# Side-chain replacements in a minibinder against bacterial spermidine synthase

The target is bacterial spermidine synthase.

Target sequence: MLPWTNLDRATIPGDAGELRLKQRGSEFSIMLGSTELMNSRLSGSEEALAALSCERIAGRKNPGMLVGGLGMGFTLRAALAQLPQDARVVVAELVPAVVEWARGPLADLHGGTLDDPRVDIHLGDVGAIARRSG

Starting binder sequence: NLRDALRNPPPIGEYADRRLPIWPLAMTVVVDGRRYAIIFIYDLDIDPDRPIEVIVVDADGRIIRIN

Here is the predicted structure of the unmutated complex.
Amino acid sequence: MLPWTNLDRATIPGDAGELRLKQRGSEFSIMLGSTELMNSRLSGSEEALAALSCERIAGRKNPGMLVGGLGMGFTLRAALAQLPQDARVVVAELVPAVVEWARGPLADLHGGTLDDPRVDIHLGDVGAIARRSG
Amino acid sequence: NLRDALRNPPPIGEYADRRLPIWPLAMTVVVDGRRYAIIFIYDLDIDPDRPIEVIVVDADGRIIRIN
């Protein structure tokens, strides 16, 4: 098994923490400290998340959906596969580097979803209204 | 902590278009190394700051619901 290679790191706005992007062969991981927040492995939770969200807005004209965090793009990709052409998906991503990674080393993983006309990426914390630093 | 996330749902008014009252918010949380998906369903005609439905999904895609 190949060792993990650190590709980049980024500070989290309003937090002392740091995200680290790692690669091992064709696998990617985004870490916060010792915690793996996201990985490039197939996950049933992202697929179910997209399906359940889309079900709640099925049949509506111009449906909207909000995704908290861009991550590895699985939620967004799965949602776009199910949503009609008149849908809007807003992604709230706190860390600008995550968007940069999605356009760079993770571009194949995201599969062009960032260029989908239904996608609107906002830099911001989906829960930021009440949040303050320590 | 999963229960804290469920008790403090994010307000979505900044991101949601008020002309579209039903808005799902899909997000992932990590608790003890396990990833869970949380779906908050908002009805902006009722309360933009409190979801009308919360669905929790484990890593295998199973609905485990906590509400």

All structures and effects reported here are computed predictions, not measurements.

Step 1. It seems that the M27Y/A59I variant binds the target less strongly than the starting design, as modelled. Originally, binder Met27 in strand 1 rests against target Gly68, and binder loop residue Ala59 forms backbone hydrogen bonds with target Gly44 and Ser45. The variant cannot be placed reliably on the target, and neither replacement can be singled out. The starting design is kept.

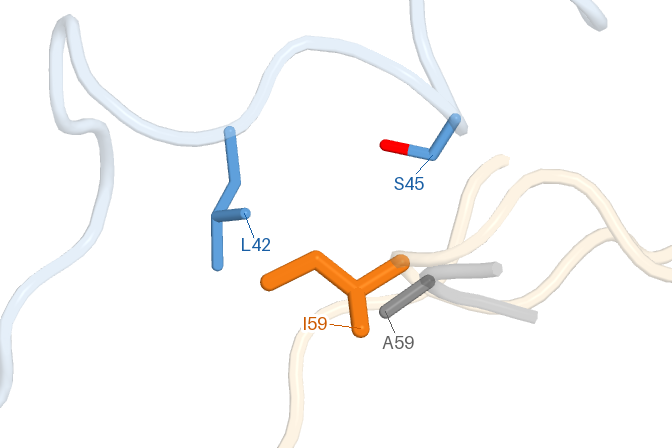
A59I is shown with target Leu42 and Ser45, with the old side chain gray, the new one orange and target residues blue. Throughout, dashed lines are the polar contacts of just the one model drawn; only those that persist from model to model count as bonds in the text.

Step 2. Against the target, the A37G form is predicted to perform far better than the starting design. Binder Ala37 in strand 2 lies against target helix residues Ser45 and Leu49, whereas glycine only grazes Leu49. Binder Met27 gains target Ile129, and binder Pro24 loses target Met65. Removing the methyl group may let the strand settle more comfortably against the helix. A37G is carried forward.

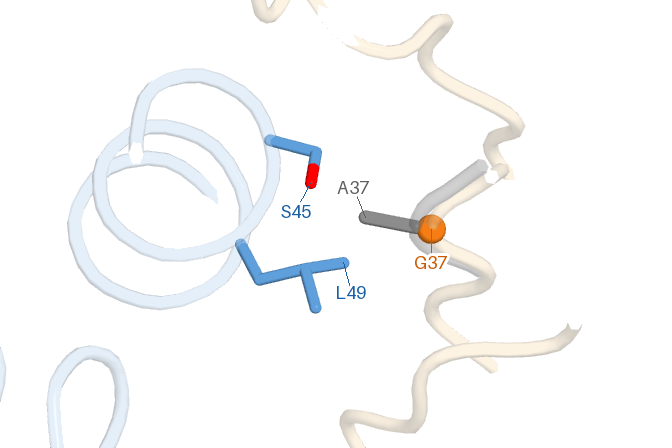
A37G is shown with target Ser45 and Leu49.

Step 3. The E53Y change severely hurts predicted binding. Binder Glu53 in strand 3 forms a salt bridge with target Arg56, which uncharged tyrosine cannot make. The variant has no dependable binding geometry, however, so the contacts do not establish whether the lost charge is the cause. The replacement is dropped.

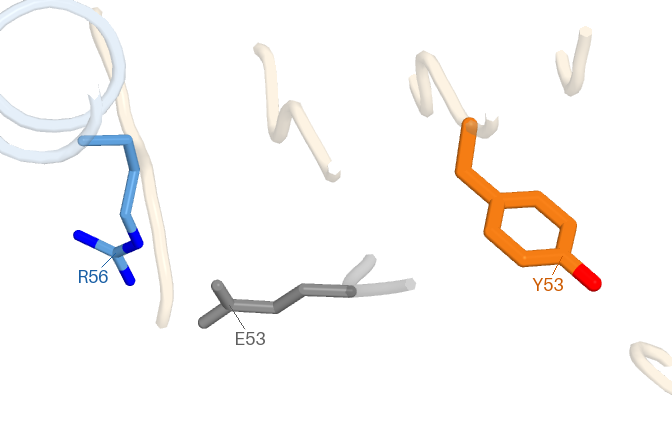
E53Y is overlaid on the earlier design's pose, with target Arg56.

Step 4. The computed verdict on L20S/V57L is improved binding. In strand 3, binder Val57 contacts target Ser45 and Ala48, while leucine meets Ala48, Leu49 and Leu52. Binder loop residue Leu20 rests on target Asn62, while serine only brushes that loop. Binder Asp17 gains a salt bridge with target Arg88, although binder Arg19 also brings a like charge near it. Binder Pro24 regains target Met65, and binder Ala59 loses its backbone bond to target Ser45. Leucine plausibly suits the hydrophobic helix face, but the replacements are not tested separately. Both are carried forward.

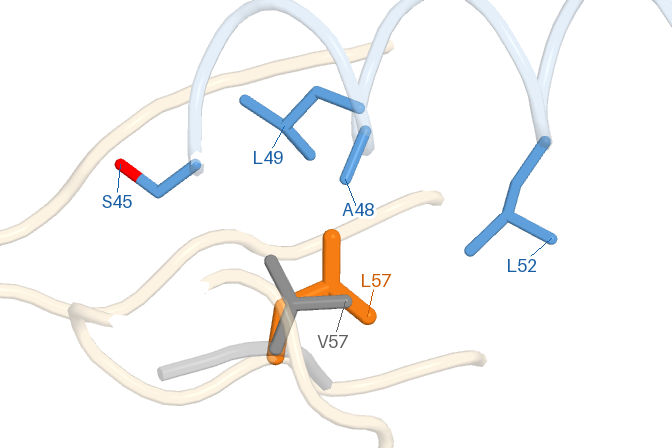
V57L is shown with target Ser45, Ala48, Leu49 and Leu52.

Step 5. The D32E/I55M variant seems, in the prediction, to bind about as strongly as the best design so far. Binder loop position 32 makes no lasting target contact with either acidic side chain. In strand 3, binder Ile55 skims target Leu52 and Arg56, and methionine skims only Arg56. Conservative replacements at such marginal positions probably alter little. Neither is kept.

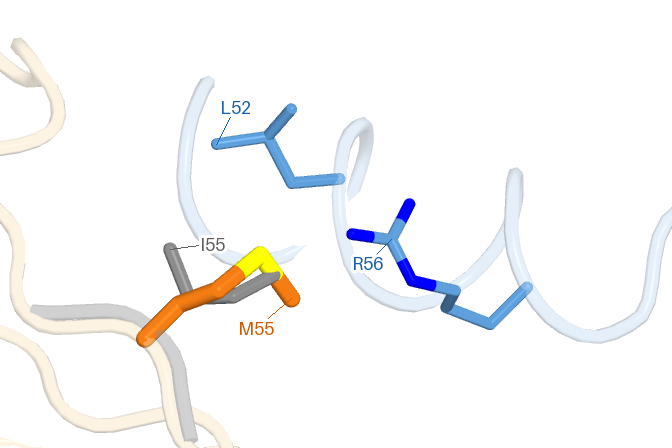
I55M is shown with target Leu52 and Arg56.

Step 6. Against the target, the A5V/T28N form is expected to perform on a par with the best design so far. Binder position 5 in helix 1 goes from no stable contact to a faint one with target Ser133. In strand 1, binder Thr28 lightly touches target Glu46, Leu49 and Gly68, and asparagine adds equally light contact with Met38 and Ser45. No firm interaction arises, and the pair is dropped.

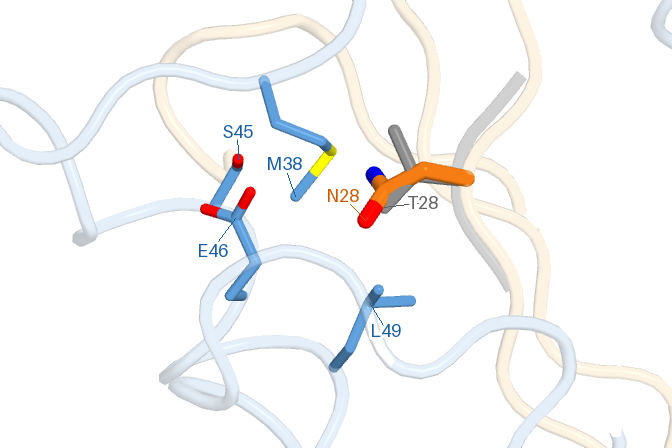
T28N is shown with target Met38, Ser45, Glu46 and Leu49.

Step 7. The P24V/A26V change greatly hurts modelled binding. Both positions lie in binder strand 1, whose backbone pairs with target Leu66 and Gly68. The valines keep the old contacts, with Val24 adding a backbone bond to target Gly64 and Val26 reaching target Met65. Further hydrogen bonds appear nearby, but binder Met27 loses target Gly68 and binder Val30 loses target Thr35. The branched side chains may shift the strand, though the contacts do not readily explain so large a loss. Neither is kept.

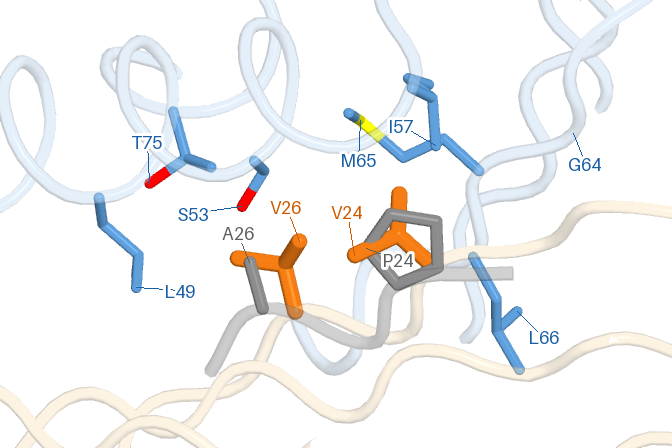
P24V/A26V is shown with target Leu49, Ser53, Ile57, Gly64, Met65, Leu66 and Thr75.

Step 8. The predicted verdict on D60E is unchanged binding. Aspartate and glutamate at this binder loop position both just reach target Ser45. The charge is the same, and the extra methylene apparently finds nothing to engage. Binder Asp60 stays.

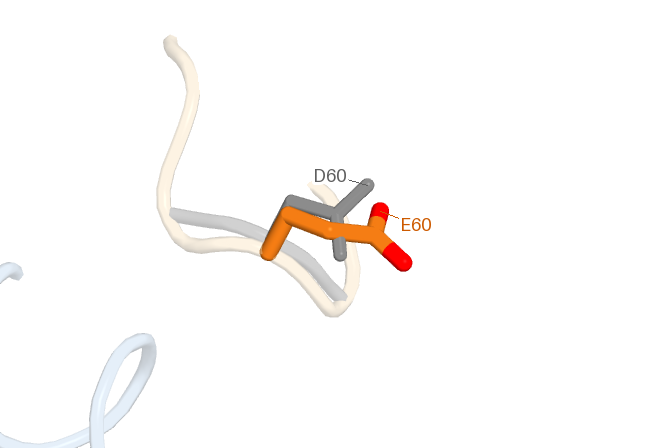
D60E is shown with no target residue near enough to draw.

Step 9. It seems from the prediction that the Y15V variant binds less strongly than the best design so far. Binder loop residue Tyr15 lies across target Leu66, Val90, Ala92, His122 and Val126, and hydrogen-bonds to the backbone of target Asp125. Valine contacts target Val90 and Ile129 and bonds through its backbone to target Arg88, while binder Glu14 gains target Ala130. These gains probably cannot replace the ring's broad coverage and its hydroxyl group. Tyrosine stays.

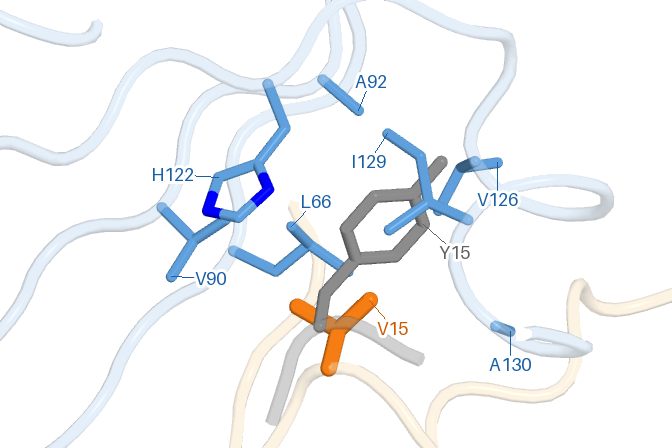
Y15V is shown with target Leu66, Val90, Ala92, His122, Val126, Ile129 and Ala130.

Step 10. Against the target, the D32Y form is computed to perform far worse than the best design so far. Binder Asp32 has no persistent target contact, yet the variant lacks a reliable bound position. The contacts do not explain this, although the loop may favor an acidic side chain over a bulky aromatic one. The replacement is dropped.

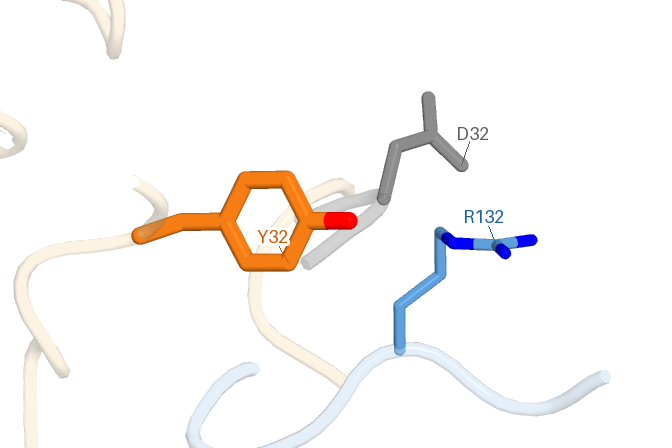
D32Y is overlaid on the earlier design's pose, with target Arg132.

Step 11. The A5E/I38E change sharply hurts predicted binding. Beforehand, binder Ala5 has no regular target partner, and binder Ile38 in strand 2 only grazes target Leu49. The variant's placement is uncertain. A charge at a hydrophobic strand position could disturb the binder's fold, but the two effects cannot be separated. Neither replacement is kept.

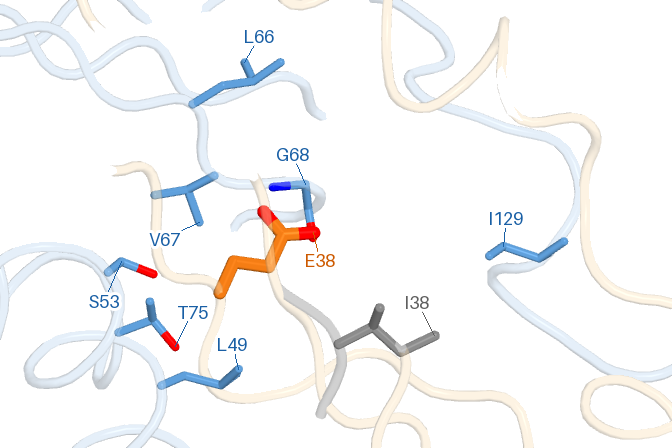
I38E is overlaid on the earlier design's pose, with target Leu49, Ser53, Leu66, Val67, Gly68, Thr75 and Ile129.

Step 12. The modelled verdict on P10Y/R35I is reduced binding. Binder loop residue Pro10 rests on target Val126, and tyrosine extends this contact to Gly127. In strand 2, binder Arg35 donates a hydrogen bond to the backbone of target Leu37, which isoleucine merely brushes. Binder Val30 also loses target Thr35. Loss of either the hydrogen bond or proline's rigidity could be responsible. The pair is dropped.

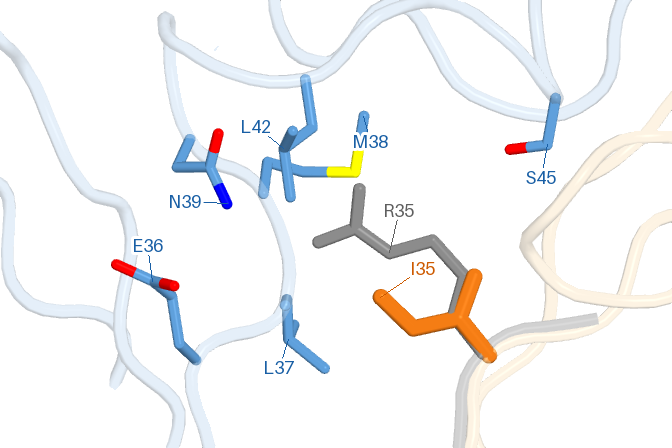
R35I is shown with target Glu36, Leu37, Met38, Asn39, Leu42 and Ser45.

Step 13. It seems that the A5V/M27F variant binds more strongly than the best design so far, as modelled. Binder position 5 makes no lasting contact before or after. Binder Phe27 keeps methionine's contact with target Gly68 and adds Ala128. A flat ring may fit well over these small residues, making M27F the likelier contributor, although it is not tested alone. Both replacements are carried forward.

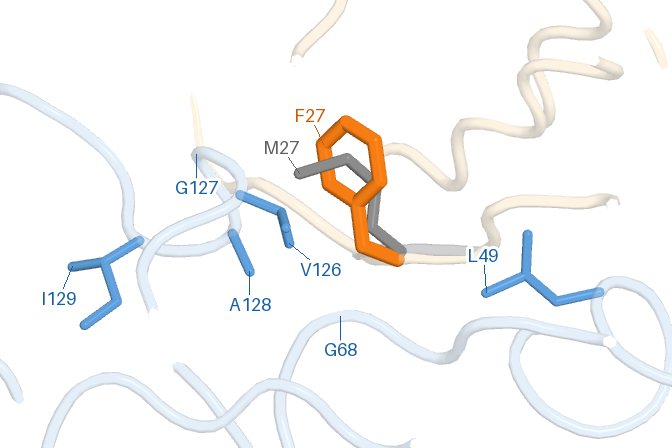
M27F is shown with target Leu49, Gly68, Val126, Gly127, Ala128 and Ile129.

Step 14. Against the target, the L25T form is predicted to perform worse than the best design so far. Both side chains at this strand 1 position contact target Leu66, and binder Phe27 gains target Ile129, so the contacts alone do not explain the decline. Smaller, more polar threonine may cover the target leucine less well. Binder Leu25 stays.

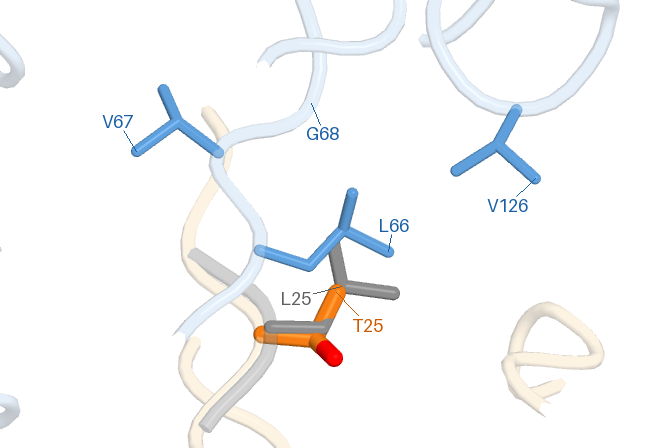
L25T is shown with target Leu66, Val67, Gly68 and Val126.

Step 15. The W23I/T28L change hurts computed binding. In strand 1, binder Trp23 spans target Gly64, Met65 and Val90, whereas isoleucine retains only Gly64. Binder Leu28 firms up threonine's light contacts with target Met38, Glu46 and Leu49. Elsewhere, binder Tyr15 loses target Val90, and binder Asp17 loses its salt bridge with target Arg88. Removing the large indole ring may outweigh the added packing, though neither replacement is isolated. Both are dropped.

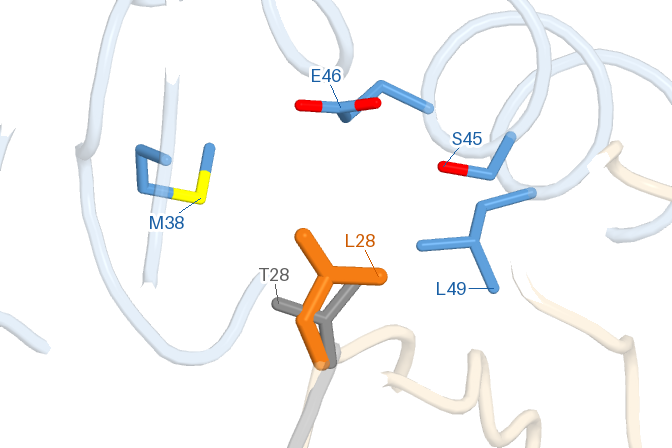
T28L is shown with target Met38, Ser45, Glu46 and Leu49.

Step 16. The predicted verdict on I22W is reduced binding. Binder Ile22 in strand 1 sits against target Ile57 and Arg60, while tryptophan keeps only Arg60. The larger side chain probably fits poorly beside the end of the target helix, giving up a hydrophobic contact. Isoleucine stays.

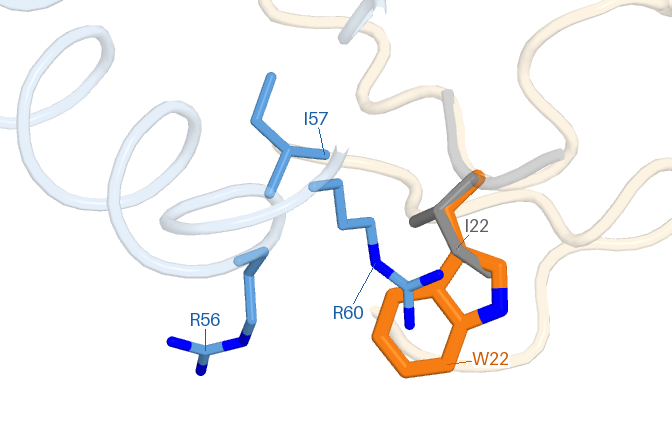
I22W is shown with target Arg56, Ile57 and Arg60.

Step 17. The L25K/I39G variant seems, in the prediction, to bind far less strongly than the best design so far. Beforehand, binder Leu25 contacts target Leu66, and binder Ile39 in strand 2 contacts target Leu49 and Leu52. No trustworthy complex emerges for the variant. Placing a charge by one hydrophobic patch and removing a side chain from another could each contribute. Neither replacement is kept.

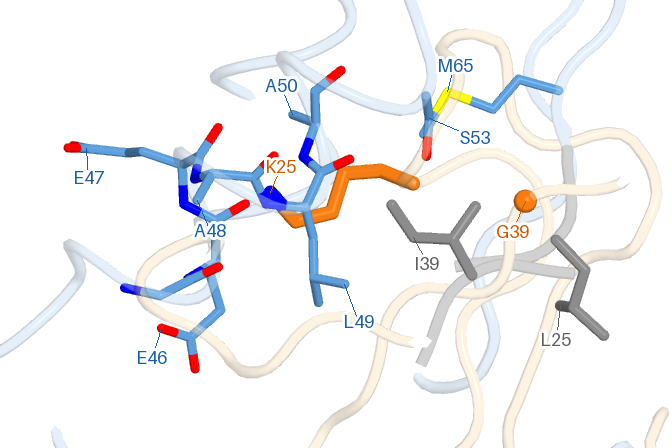
L25K/I39G is overlaid on the earlier design's pose, with target Ser45 through Ala50, Ser53 and Met65.

Step 18. Against the target, the E53W form is expected to perform on a par with the best design so far. Binder Trp53 lies against target Arg56 in place of glutamate's salt bridge, a trade that may reflect arginine's favorable contact with indole rings. The salt bridge thus appears dispensable here, and tyrosine's large loss on an earlier design in step 3 remains unexplained. Glutamate stays.

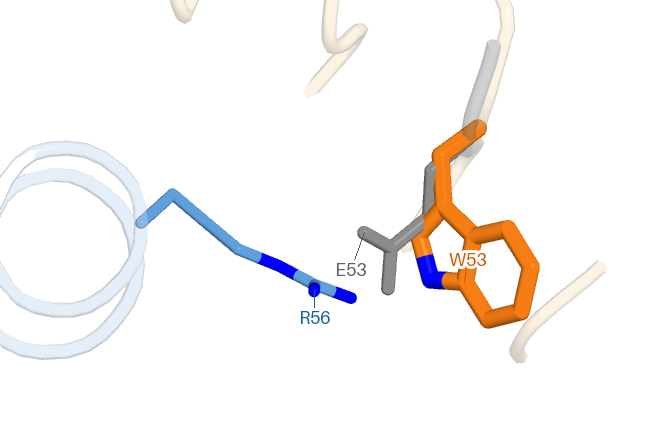
E53W is shown with target Arg56.

The best design overall comes from step 13 and carries A5V/L20S/M27F/A37G/V57L. It is predicted to bind far better than the starting design, and its interface is modelled with confidence.

Final binder sequence: NLRDVLRNPPPIGEYADRRSPIWPLAFTVVVDGRRYGIIFIYDLDIDPDRPIEVIVLDADGRIIRIN

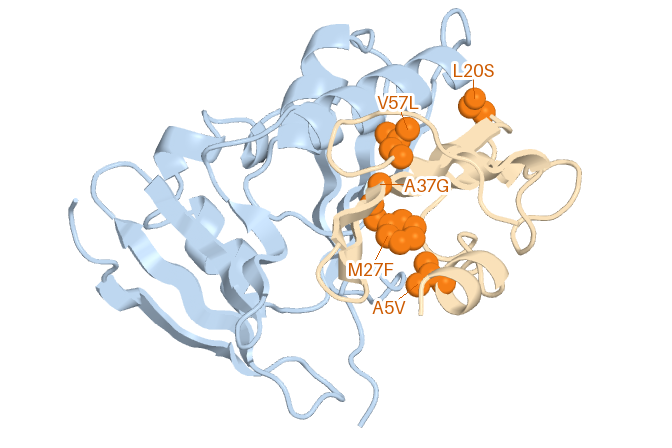
The final complex is shown with the target pale blue, the binder pale orange and side chains that differ from the start as orange spheres.

The predictions favor a binder strand that pairs with the backbone of target Leu66 and Gly68, using Pro24 and Ala26 rather than a pair of valines. Along this binder strand, the preferred combination has aliphatic Ile22 and Leu25 and aromatic Trp23 and Phe27. In the preceding binder loop, Tyr15 covers the largely hydrophobic patch around target Val90 and Val126, and Asp17 complements target Arg88. The target helix bearing Leu49 and Leu52 is best met by glycine at binder position 37, alongside hydrophobic Ile39 and Leu57. Target Arg56 accepts glutamate or tryptophan at binder position 53.

On the binder, the predictions disfavor valine at 15, tryptophan at 22, threonine at 25 and tyrosine at 32 or 53. Paired replacements also suggest, less directly, avoiding charge at 25 or 38 and the loss of Trp23, Arg35 or Ile39. Overall they favor hydrophobic side chains sized to each patch of the target, since added bulk or extra contacts do not reliably improve predicted binding.